# A helical minibinder against a SnoaL-like domain-containing protein

The target is a SnoaL-like domain-containing protein, or possibly one domain of it, and the binder is a 67-residue minibinder. All structures here are models, and every statement about binding is predicted from the modeled interface rather than measured.

Target sequence: MSDEQQSQDHIALITRFYEAFSRLDAEAMSACYSDDVLFSDPVFGELRGREAGDMWRMLTARAKDFSVRFDNVRADGRSGAAHWVATYLFSQTGRTVVNDIQARFVFRDGKICEHHDSFDLWRWSRQALGAKGLLLGWTPVVQNAIRTQAHKGLKAYRRNA

Starting design: GPEEQAEQNAWMLDFLSQVLKALKANLKEAEQMIKDGIDVEKAKARKKELLRQIAILEKEYAEIAAQ

Predicted starting complex, target first:
């Protein structure tokens, strides 16, 4: 397969992932992943394998006022990237979040085997937790508490699914 | 509605409790370093900042709990 064809196939794979997300179709999103995928972001930290798909199942099942846009999709035979923006209601506080995310992907055998999202966790926490979140100071304590709450929610979802 | 607000408040109070618990543990660590004579000026500065953060968060906790 030519380098150009691999790039186009991987661009199509990324595009399919975000189009599925826009439809809240977590099964189609998970189908883009290898069975042993490594996912990471600032809120959940690292998630492996089925955990990553279950996170998307949880988030899409709970989505409120959700929309996504994505652009700047790029890829070659090994890796890819995209920019995306999620808008949603954070149900735990009832606050609107607009999260601006840079995604990076690694591919293996026509599947995403790594997916790493980067965003400004402090900006996210101000939106999700409110203006008083700014007064918490930006420390590892706050970051760890956010991650702990995210993992607690995912564990509860997986136990009851 | 009132039930939704109460659930959101409870979630936020639980979150603040976790942060306060961790900050108070850090405060005890800084106090122990002062007592042991280890990095005392740094530990005193850290203690001062931790007390400021704890006071802000305890006020926020109380305001939410009063709702």
């Amino acid at each position: 397969m030519s380098d150009e064809q691999q790039s186009q196939d991987h661009i199509a794979l990324i595009t399919r992932f975000y189009e599925a997300f826009s439809r809240l179709d977590a099964e189609a999103m998970s189908a883009c992943y290898s069975d042993d995928v490594l996912f990471s972001d600032p809120v959940f930290g690292e998630l492996r394998g089925r955990e990553a798909g279950d996170m998307w199942r949880m988030l899409t099942a709970r989505a409120k006022d959700f929309s996504v846009r994505f652009d700047n999709v790029r890829a070659d035979g090994r890796s890819g990237a995209a920019h995306w923006v999620a808008t949603y209601l954070f149900s735990q506080t009832g606050r609107t979040v607009v999260n601006d995310i840079q995604a990076r992907f690694v591919f293996r055998d026509g599947k995403i085997c790594e997916h790493h999202d980067s965003f400004d966790l402090w900006r996210w926490s101000r939106q999700a937790l409110g203006a008083k979140g700014l007064l918490l100071g930006w420390t590892p304590v706050v970051q760890n508490a956010i991650r702990t709450q995210a993992h607690k929610g995912l564990k509860a979802y997986r136990r009851n699914a | 509605g009132p039930e939704e607000q109460a659930e959101q408040n409870a979630w936020m109070l639980d979150f603040l409790s976790q942060v306060l618990k961790a900050l108070k543990a850090n405060l005890k660590e800084a106090e122990q370093m002062i007592k042991d004579g280890i990095d005392v000026e740094k530990a005193k500065a850290r203690k001062k900042e931790l007390l400021r953060q704890i006071a802000i968060l305890e006020k926020e906790y109380a305001e939410i709990a009063a709702q």

The starting design meets the target mainly through its first helix. Near one end, binder Gln8 and Trp11 rest against the target loop carrying Gln92 and Thr93, and Trp11 also reaches target Phe90, Leu129 and Gln149. Binder Met12 and Phe15 both touch Leu129, with Phe15 extending to the target's helical Ala145 and Ile146. Beside them, binder Asp14 forms a hydrogen bond with target Gln149 and a salt bridge with Lys152.

Farther along, binder Ala22 and Leu23 lie against target Val141. From the second helix, binder Ile56, Leu57 and Glu60 meet target Leu135, Leu136 and Lys132, respectively. Each variant is built from and compared with the working design, meaning the best one so far.

## Gln18→Glu/Ala22→Gly

With Gln18→Glu/Ala22→Gly in the first helix, predicted affinity is higher. Gln18 only skirts the target, whereas glutamate settles against target Ala145 and Thr148. Glycine gives up most of alanine's contact with target Val141, which binder Val19 now meets, and binder Met12 loses target Leu129.

A negative charge may suit the neighborhood of target Lys152, or removing a methyl group may let the helix sit differently, but the two effects cannot be separated. Both changes enter the working design.

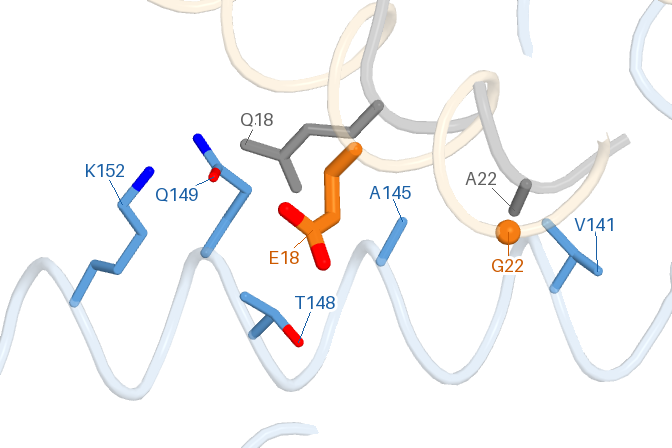
Gln18→Glu/Ala22→Gly, with old side chains in gray, new ones in orange, and target Val141, Ala145, Thr148, Gln149 and Lys152 in blue. Each close-up shows one of several predicted models, with close polar atoms joined by dashes; the discussion ignores those that don't recur across predictions.

## Asn26→Thr

Asn26→Thr leaves predicted affinity about the same. Either side chain only grazes target Val141, which suggests a position at the rim of the interface. Elsewhere, binder Gln53 gains contact with target Leu136 while binder Val19 loses Val141. The working design keeps Asn26.

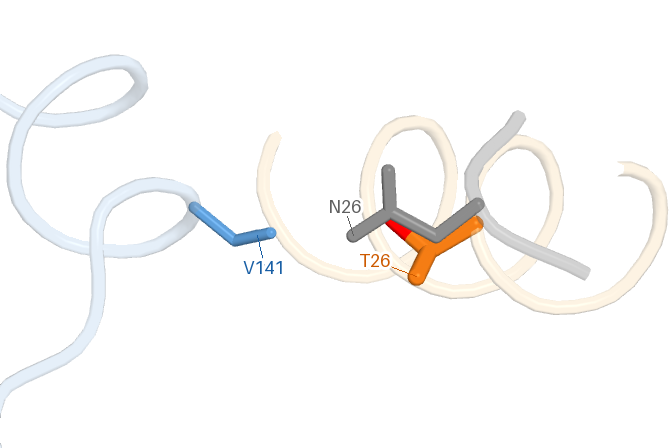
Asn26→Thr beside target Val141.

## Leu23→Phe

The change Leu23→Phe is predicted to boost binding. Both residues lie against target Val141, and binder Val19 loses its contact there, so the contacts alone do not explain the gain. The broader aromatic side chain may cover this nonpolar surface more fully. Phe23 is carried forward.

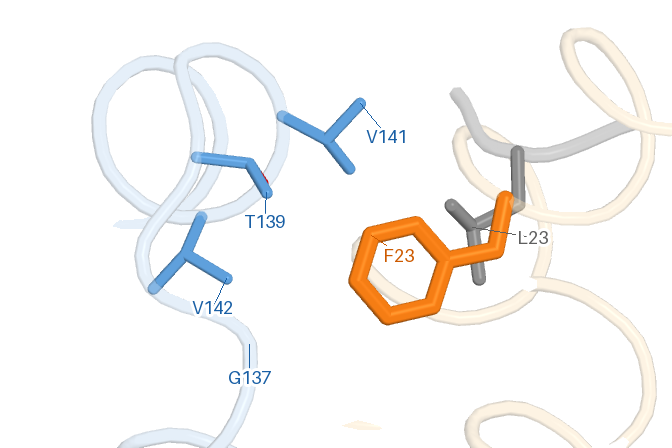
Leu23→Phe with target Gly137, Thr139, Val141 and Val142.

## Asn26→Val

Predicted binding is essentially unchanged by Asn26→Val. Valine could in principle make a hydrophobic contact with target Val141, but it remains as peripheral as asparagine. A new backbone hydrogen bond between binder Asp14 and target Gln149 brings no clear advantage, and the change is not kept.

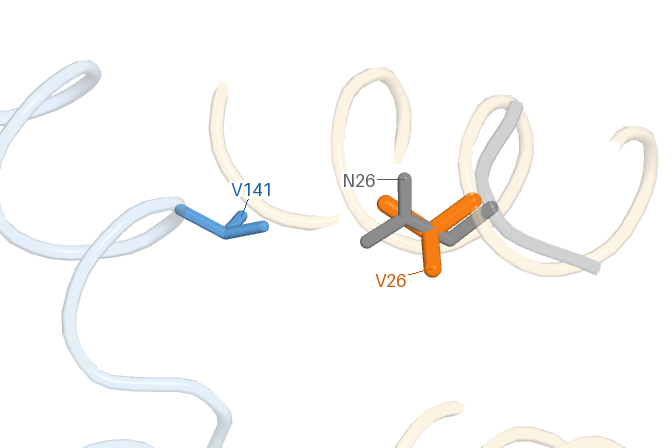
Asn26→Val near target Val141.

## Gln8→Asn/Trp11→Val

For Gln8→Asn/Trp11→Val, predicted affinity is much lower. Asn8 preserves the hydrogen bond that Gln8 makes to the backbone of target Ser91 in the working design, and still touches Gln92, but loses Thr93. Val11 retains only target Gln92, giving up tryptophan's contacts with Phe90, Thr93, Leu129 and Gln149.

New contacts from binder Met12 to target Gln92 and from binder Gln53 to the backbone of target Leu136 do not compensate. Loss of the large indole ring is the likelier cause, although this pair does not isolate it. Neither change is retained.

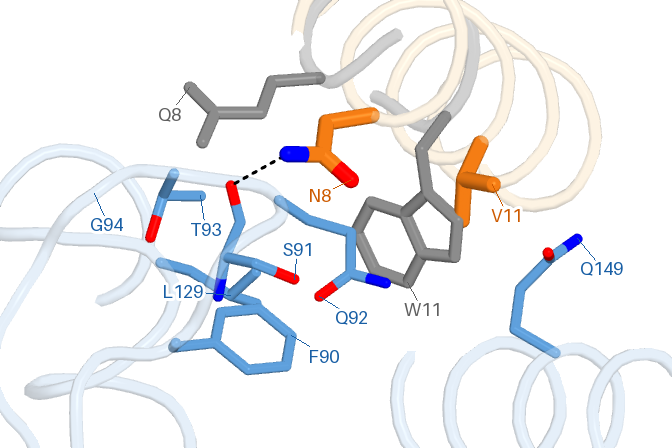
Gln8→Asn/Trp11→Val among target Phe90, Ser91, Gln92, Thr93, Leu129 and Gln149.

## Glu18→Asp

Glu18→Asp makes little difference to predicted affinity. The shorter side chain keeps the negative charge and exchanges contact with target Ala145 and Thr148 for a hydrogen bond to Gln149. The two arrangements appear to be of similar value, and Glu18 stays.

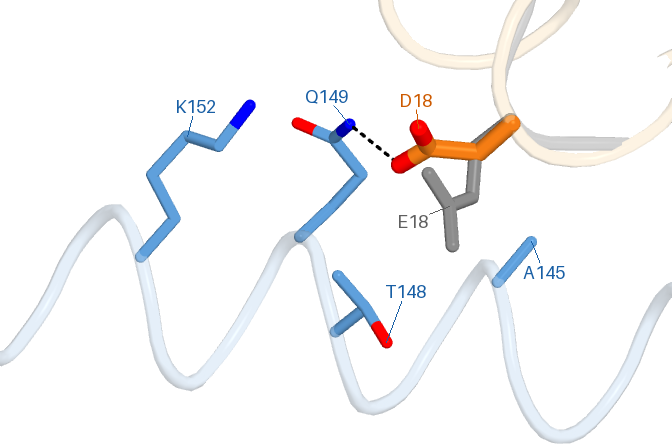
Glu18→Asp facing target Ala145, Thr148, Gln149 and Lys152.

## Gln8→Arg

The Gln8→Arg variant is predicted to bind about as well as the working design. Arginine reproduces glutamine's hydrogen bond to the backbone of target Ser91 and its contacts with Gln92 and Thr93. A backbone partner does not require a charged side chain, which may be why the added charge offers nothing. Gln8 remains.

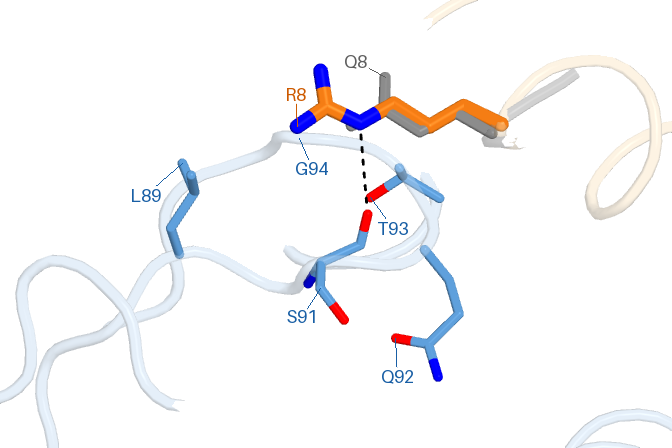
Gln8→Arg alongside target Leu89, Ser91, Gln92, Thr93 and Gly94.

## Val19→Leu/Phe23→Leu

With Val19→Leu/Phe23→Leu, predicted affinity holds roughly level. Leu19 reaches target Val141, Val142 and Ala145, which valine only brushes, while Leu23 touches target Leu136 as well as Val141. Binder Gln53 also meets Leu136, and binder Glu60 forms a salt bridge with target Lys132.

Since phenylalanine is favored over leucine at position 23 when changed alone, the larger residue at 19 may be offsetting the loss of the ring. The working design keeps Val19 and Phe23.

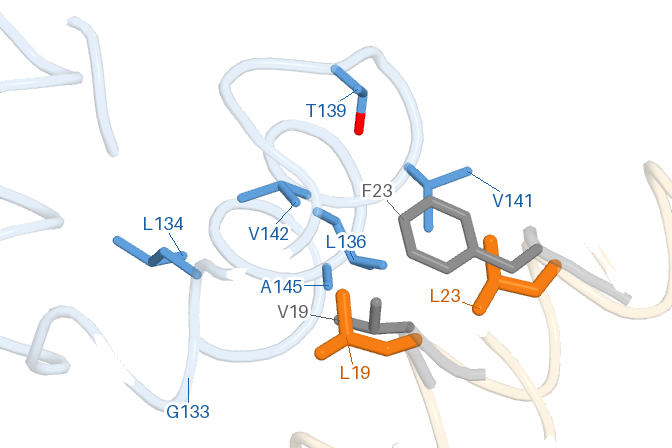
Val19→Leu/Phe23→Leu with target Leu134, Leu136, Thr139, Val141, Val142 and Ala145.

## Trp11→Gln

Trp11→Gln is predicted to diminish binding sharply. Tryptophan spans from the target's Phe90, Gln92 and Thr93 to its helical Leu129 and Gln149, whereas glutamine holds only Gln92. Binder Gln8 also loses target Thr93, and a salt bridge gained between binder Glu60 and target Lys132 does not make up the difference.

This single change isolates position 11. Polar glutamine and nonpolar valine lose the same contacts, so the size and flat shape of the indole seem to be what matters. Trp11 stays.

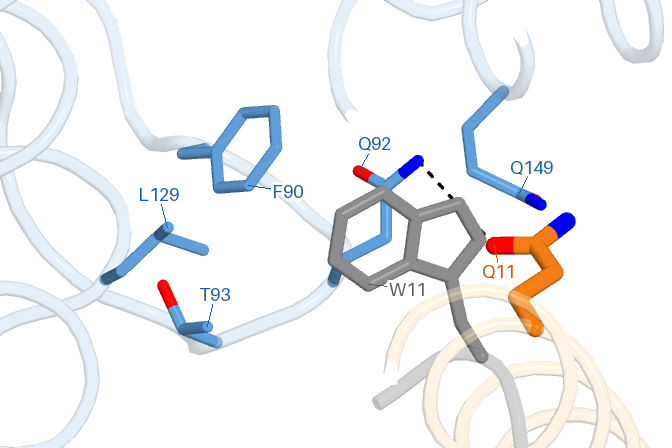
Trp11→Gln amid target Phe90, Gln92, Thr93, Leu129 and Gln149.

## Gln8→Met/Leu16→Asn

Together, Gln8→Met/Leu16→Asn have no appreciable effect on predicted affinity. Methionine still lies along target Gln92 and Thr93 but lacks the hydrogen bond to Ser91. Asn16 replaces leucine's nonpolar contact with target Leu134 by a hydrogen bond to Lys132. In addition, binder Val19 meets target Val142, and binder Glu60 pairs its charge with Lys132. Gains and losses may cancel, and neither change is adopted.

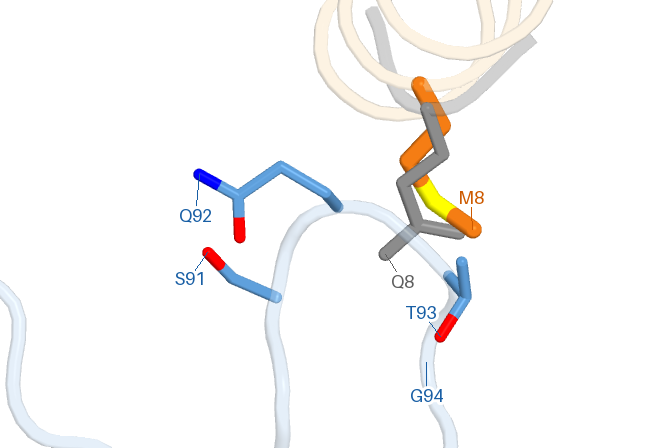
Gln8→Met next to target Ser91, Gln92, Thr93 and Gly94.

## Phe15→Ile

Predicted affinity is far lower with Phe15→Ile. In the working design, the phenyl ring sits among target Leu129, Leu134, Ala145, Ile146 and Gln149, a largely hydrophobic surface in the middle of the site. The variant cannot be placed reliably on the target, so its contacts are unknown. Isoleucine is also hydrophobic, but its shorter, branched shape probably cannot fill the same space. The change is dropped.

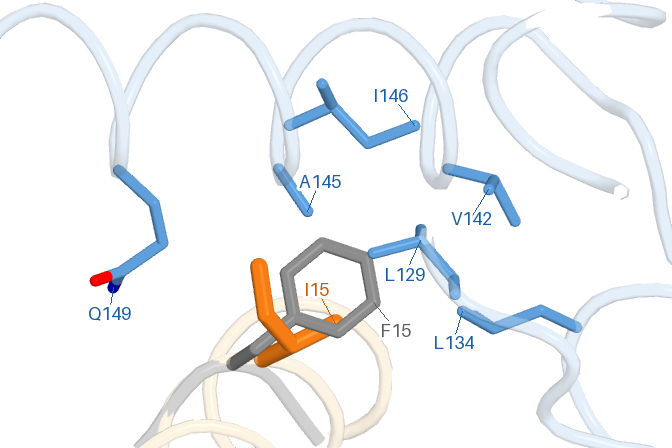
Phe15→Ile with target Leu129, Leu134, Val142, Ala145, Ile146 and Gln149.

## Phe15→Val

Phe15→Val is predicted to diminish binding greatly. Again no dependable model of the complex emerges. Valine is smaller still than isoleucine, consistent with a need for the ring's reach between target Leu129 and Ile146. Both replacements also branch at the β-carbon, which tends to be less favorable in a helix. Phe15 is retained.

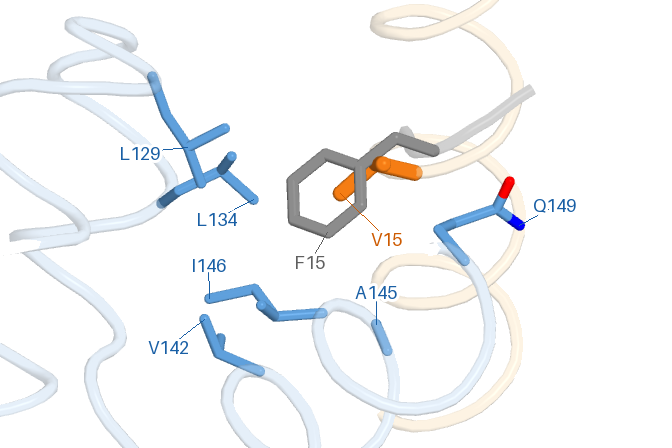
Phe15→Val shown against target Leu129, Leu134, Val142, Ala145, Ile146 and Gln149.

## Val19→Phe/Glu60→Lys

Val19→Phe/Glu60→Lys alters both helices, and predicted affinity is much lower. Beforehand, Val19 is only loosely in touch with target Leu134, Val141, Val142 and Ala145, and Glu60 with target Lys132, Gly133 and Leu134. How the variant sits is uncertain.

A phenyl ring may crowd a space that accepts leucine, and lysine may be repelled by target Lys132. Either or both could be responsible, and the working design takes neither.

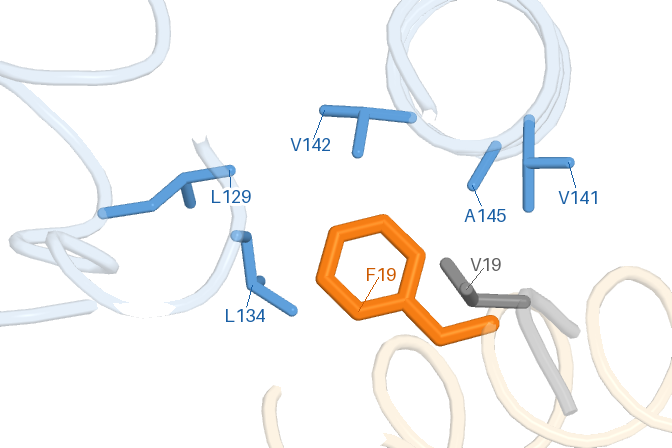
Val19→Phe among target Leu129, Leu134, Val141, Val142 and Ala145.

## Gly22→Met

With Gly22→Met, predicted affinity is far lower. Methionine makes a contact with target Val141 that glycine hardly offers, while binder Met12 gains target Leu129 and binder Phe23 gains target Val142. Binder Trp11, however, loses target Gln149.

The contacts do not readily explain so large a drop. One possibility is that bulk at position 22 shifts the first helix and disturbs its fit elsewhere. Gly22 remains.

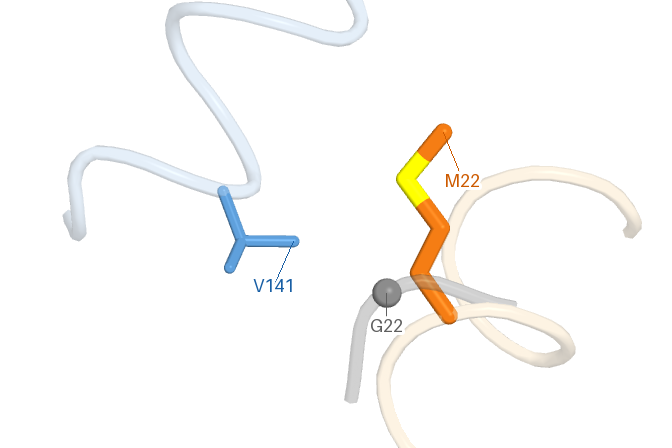
Gly22→Met opposite target Val141.

## Gln53→Ile

In the second helix, Gln53→Ile is predicted to boost binding. Glutamine makes only glancing contact with target Gly137, whereas isoleucine rests against Leu136. Binder Phe23 now reaches Leu136 too, binder Val19 meets target Val142, and binder Met12 meets target Lys132.

Gln53 touches Leu136 in some earlier variants without a predicted gain, so the benefit plausibly comes from giving that leucine a nonpolar partner within a cluster drawn from both helices. Ile53 joins the working design.

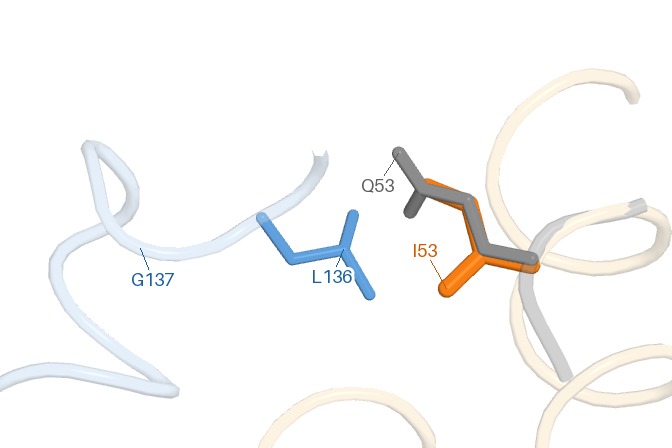
Gln53→Ile beside target Leu136 and Gly137.

## Gln8→Tyr/Phe15→Asn

The pair Gln8→Tyr/Phe15→Asn gives a much lower predicted affinity. It replaces the glutamine that bonds to the backbone of target Ser91 and the ring that covers target Leu129, Ala145, Ile146 and Gln149, and no trustworthy bound arrangement results.

A small polar amide is a poor match for that hydrophobic surface, and the earlier single changes at position 15 point to the loss of phenylalanine. A contribution from Tyr8 cannot be excluded. Both changes are set aside.

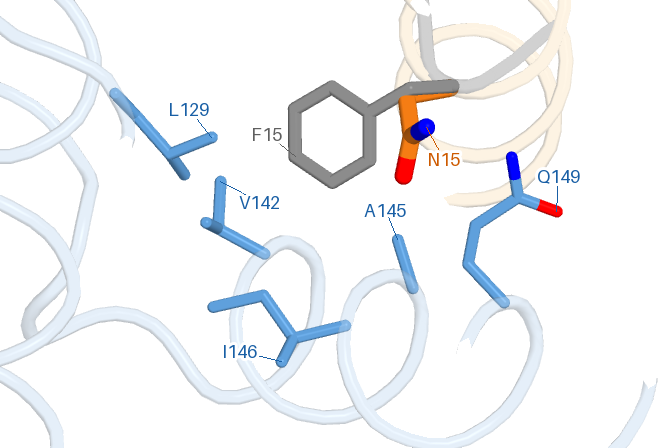
Phe15→Asn, with the variant laid onto the earlier design's pose, near target Leu129, Val142, Ala145, Ile146 and Gln149.

## Met12→Thr/Asp14→Leu

Met12→Thr/Asp14→Leu is predicted to diminish binding severely. In the working design, Met12 lies against target Lys132, and Asp14 makes its hydrogen bond to target Gln149 and salt bridge to Lys152. The variant's placement is too uncertain for new contacts to be assigned.

Leucine's side chain can make neither polar interaction, and threonine is shorter than methionine and less suited to a helix. Their shares of the loss are unresolved, and neither is kept.

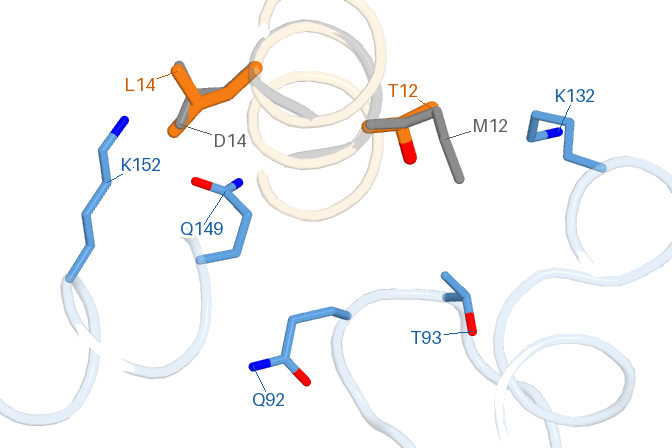
Met12→Thr/Asp14→Leu, with the variant superimposed on the earlier design's pose, near target Gln92, Thr93, Lys132, Gln149 and Lys152.

## The final design

The best design of the series carries Gln18→Glu/Ala22→Gly/Leu23→Phe/Gln53→Ile. Its predicted affinity is much higher than that of the starting design, and its interface is modeled with confidence.

Final sequence: GPEEQAEQNAWMLDFLSEVLKGFKANLKEAEQMIKDGIDVEKAKARKKELLRIIAILEKEYAEIAAQ

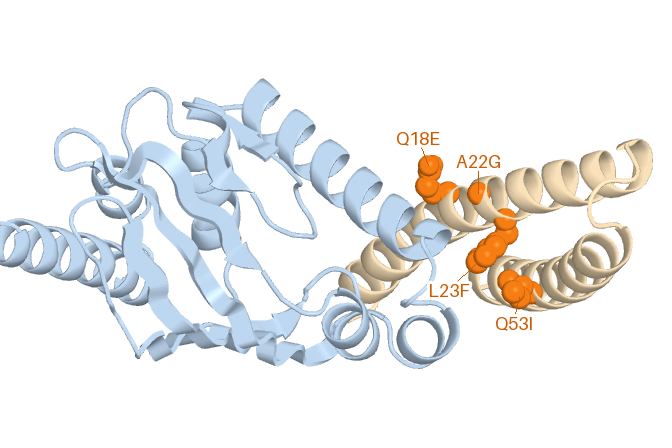
The whole final complex, with the target in pale blue, the binder in pale orange, and side chains that differ from the start as orange spheres.

## What this target wants from a binder

The predictions favor large aromatic anchors on the first helix. Binder Trp11 links the target's Phe90 and adjoining loop to Leu129 and Gln149, while binder Phe15 covers target Leu129, Ala145 and Ile146. They also favor a hydrophobic cluster farther along, where binder Phe23 meets target Leu136, Thr139, Val141 and Val142, binder Ile53 and Leu57 join it at Leu136, and a medium-sized aliphatic residue at position 19 touches Val142.

Around these nonpolar contacts, the best model places acidic residues: binder Asp14 at target Gln149 and Lys152, binder Glu60 at target Lys132, and binder Glu18, for which aspartate serves about equally well. The individual worth of these charges is not isolated. Binder position 22 appears best kept small, whereas position 8 accepts glutamine or arginine, and position 26 accepts asparagine, threonine or valine.

The predictions argue most clearly against smaller, nonaromatic residues at binder positions 11 and 15 and against a long side chain at 22. On the less direct evidence of paired changes, they also disfavor a ring at 19 combined with a positive charge at 60, and threonine at 12 combined with loss of the acid at 14.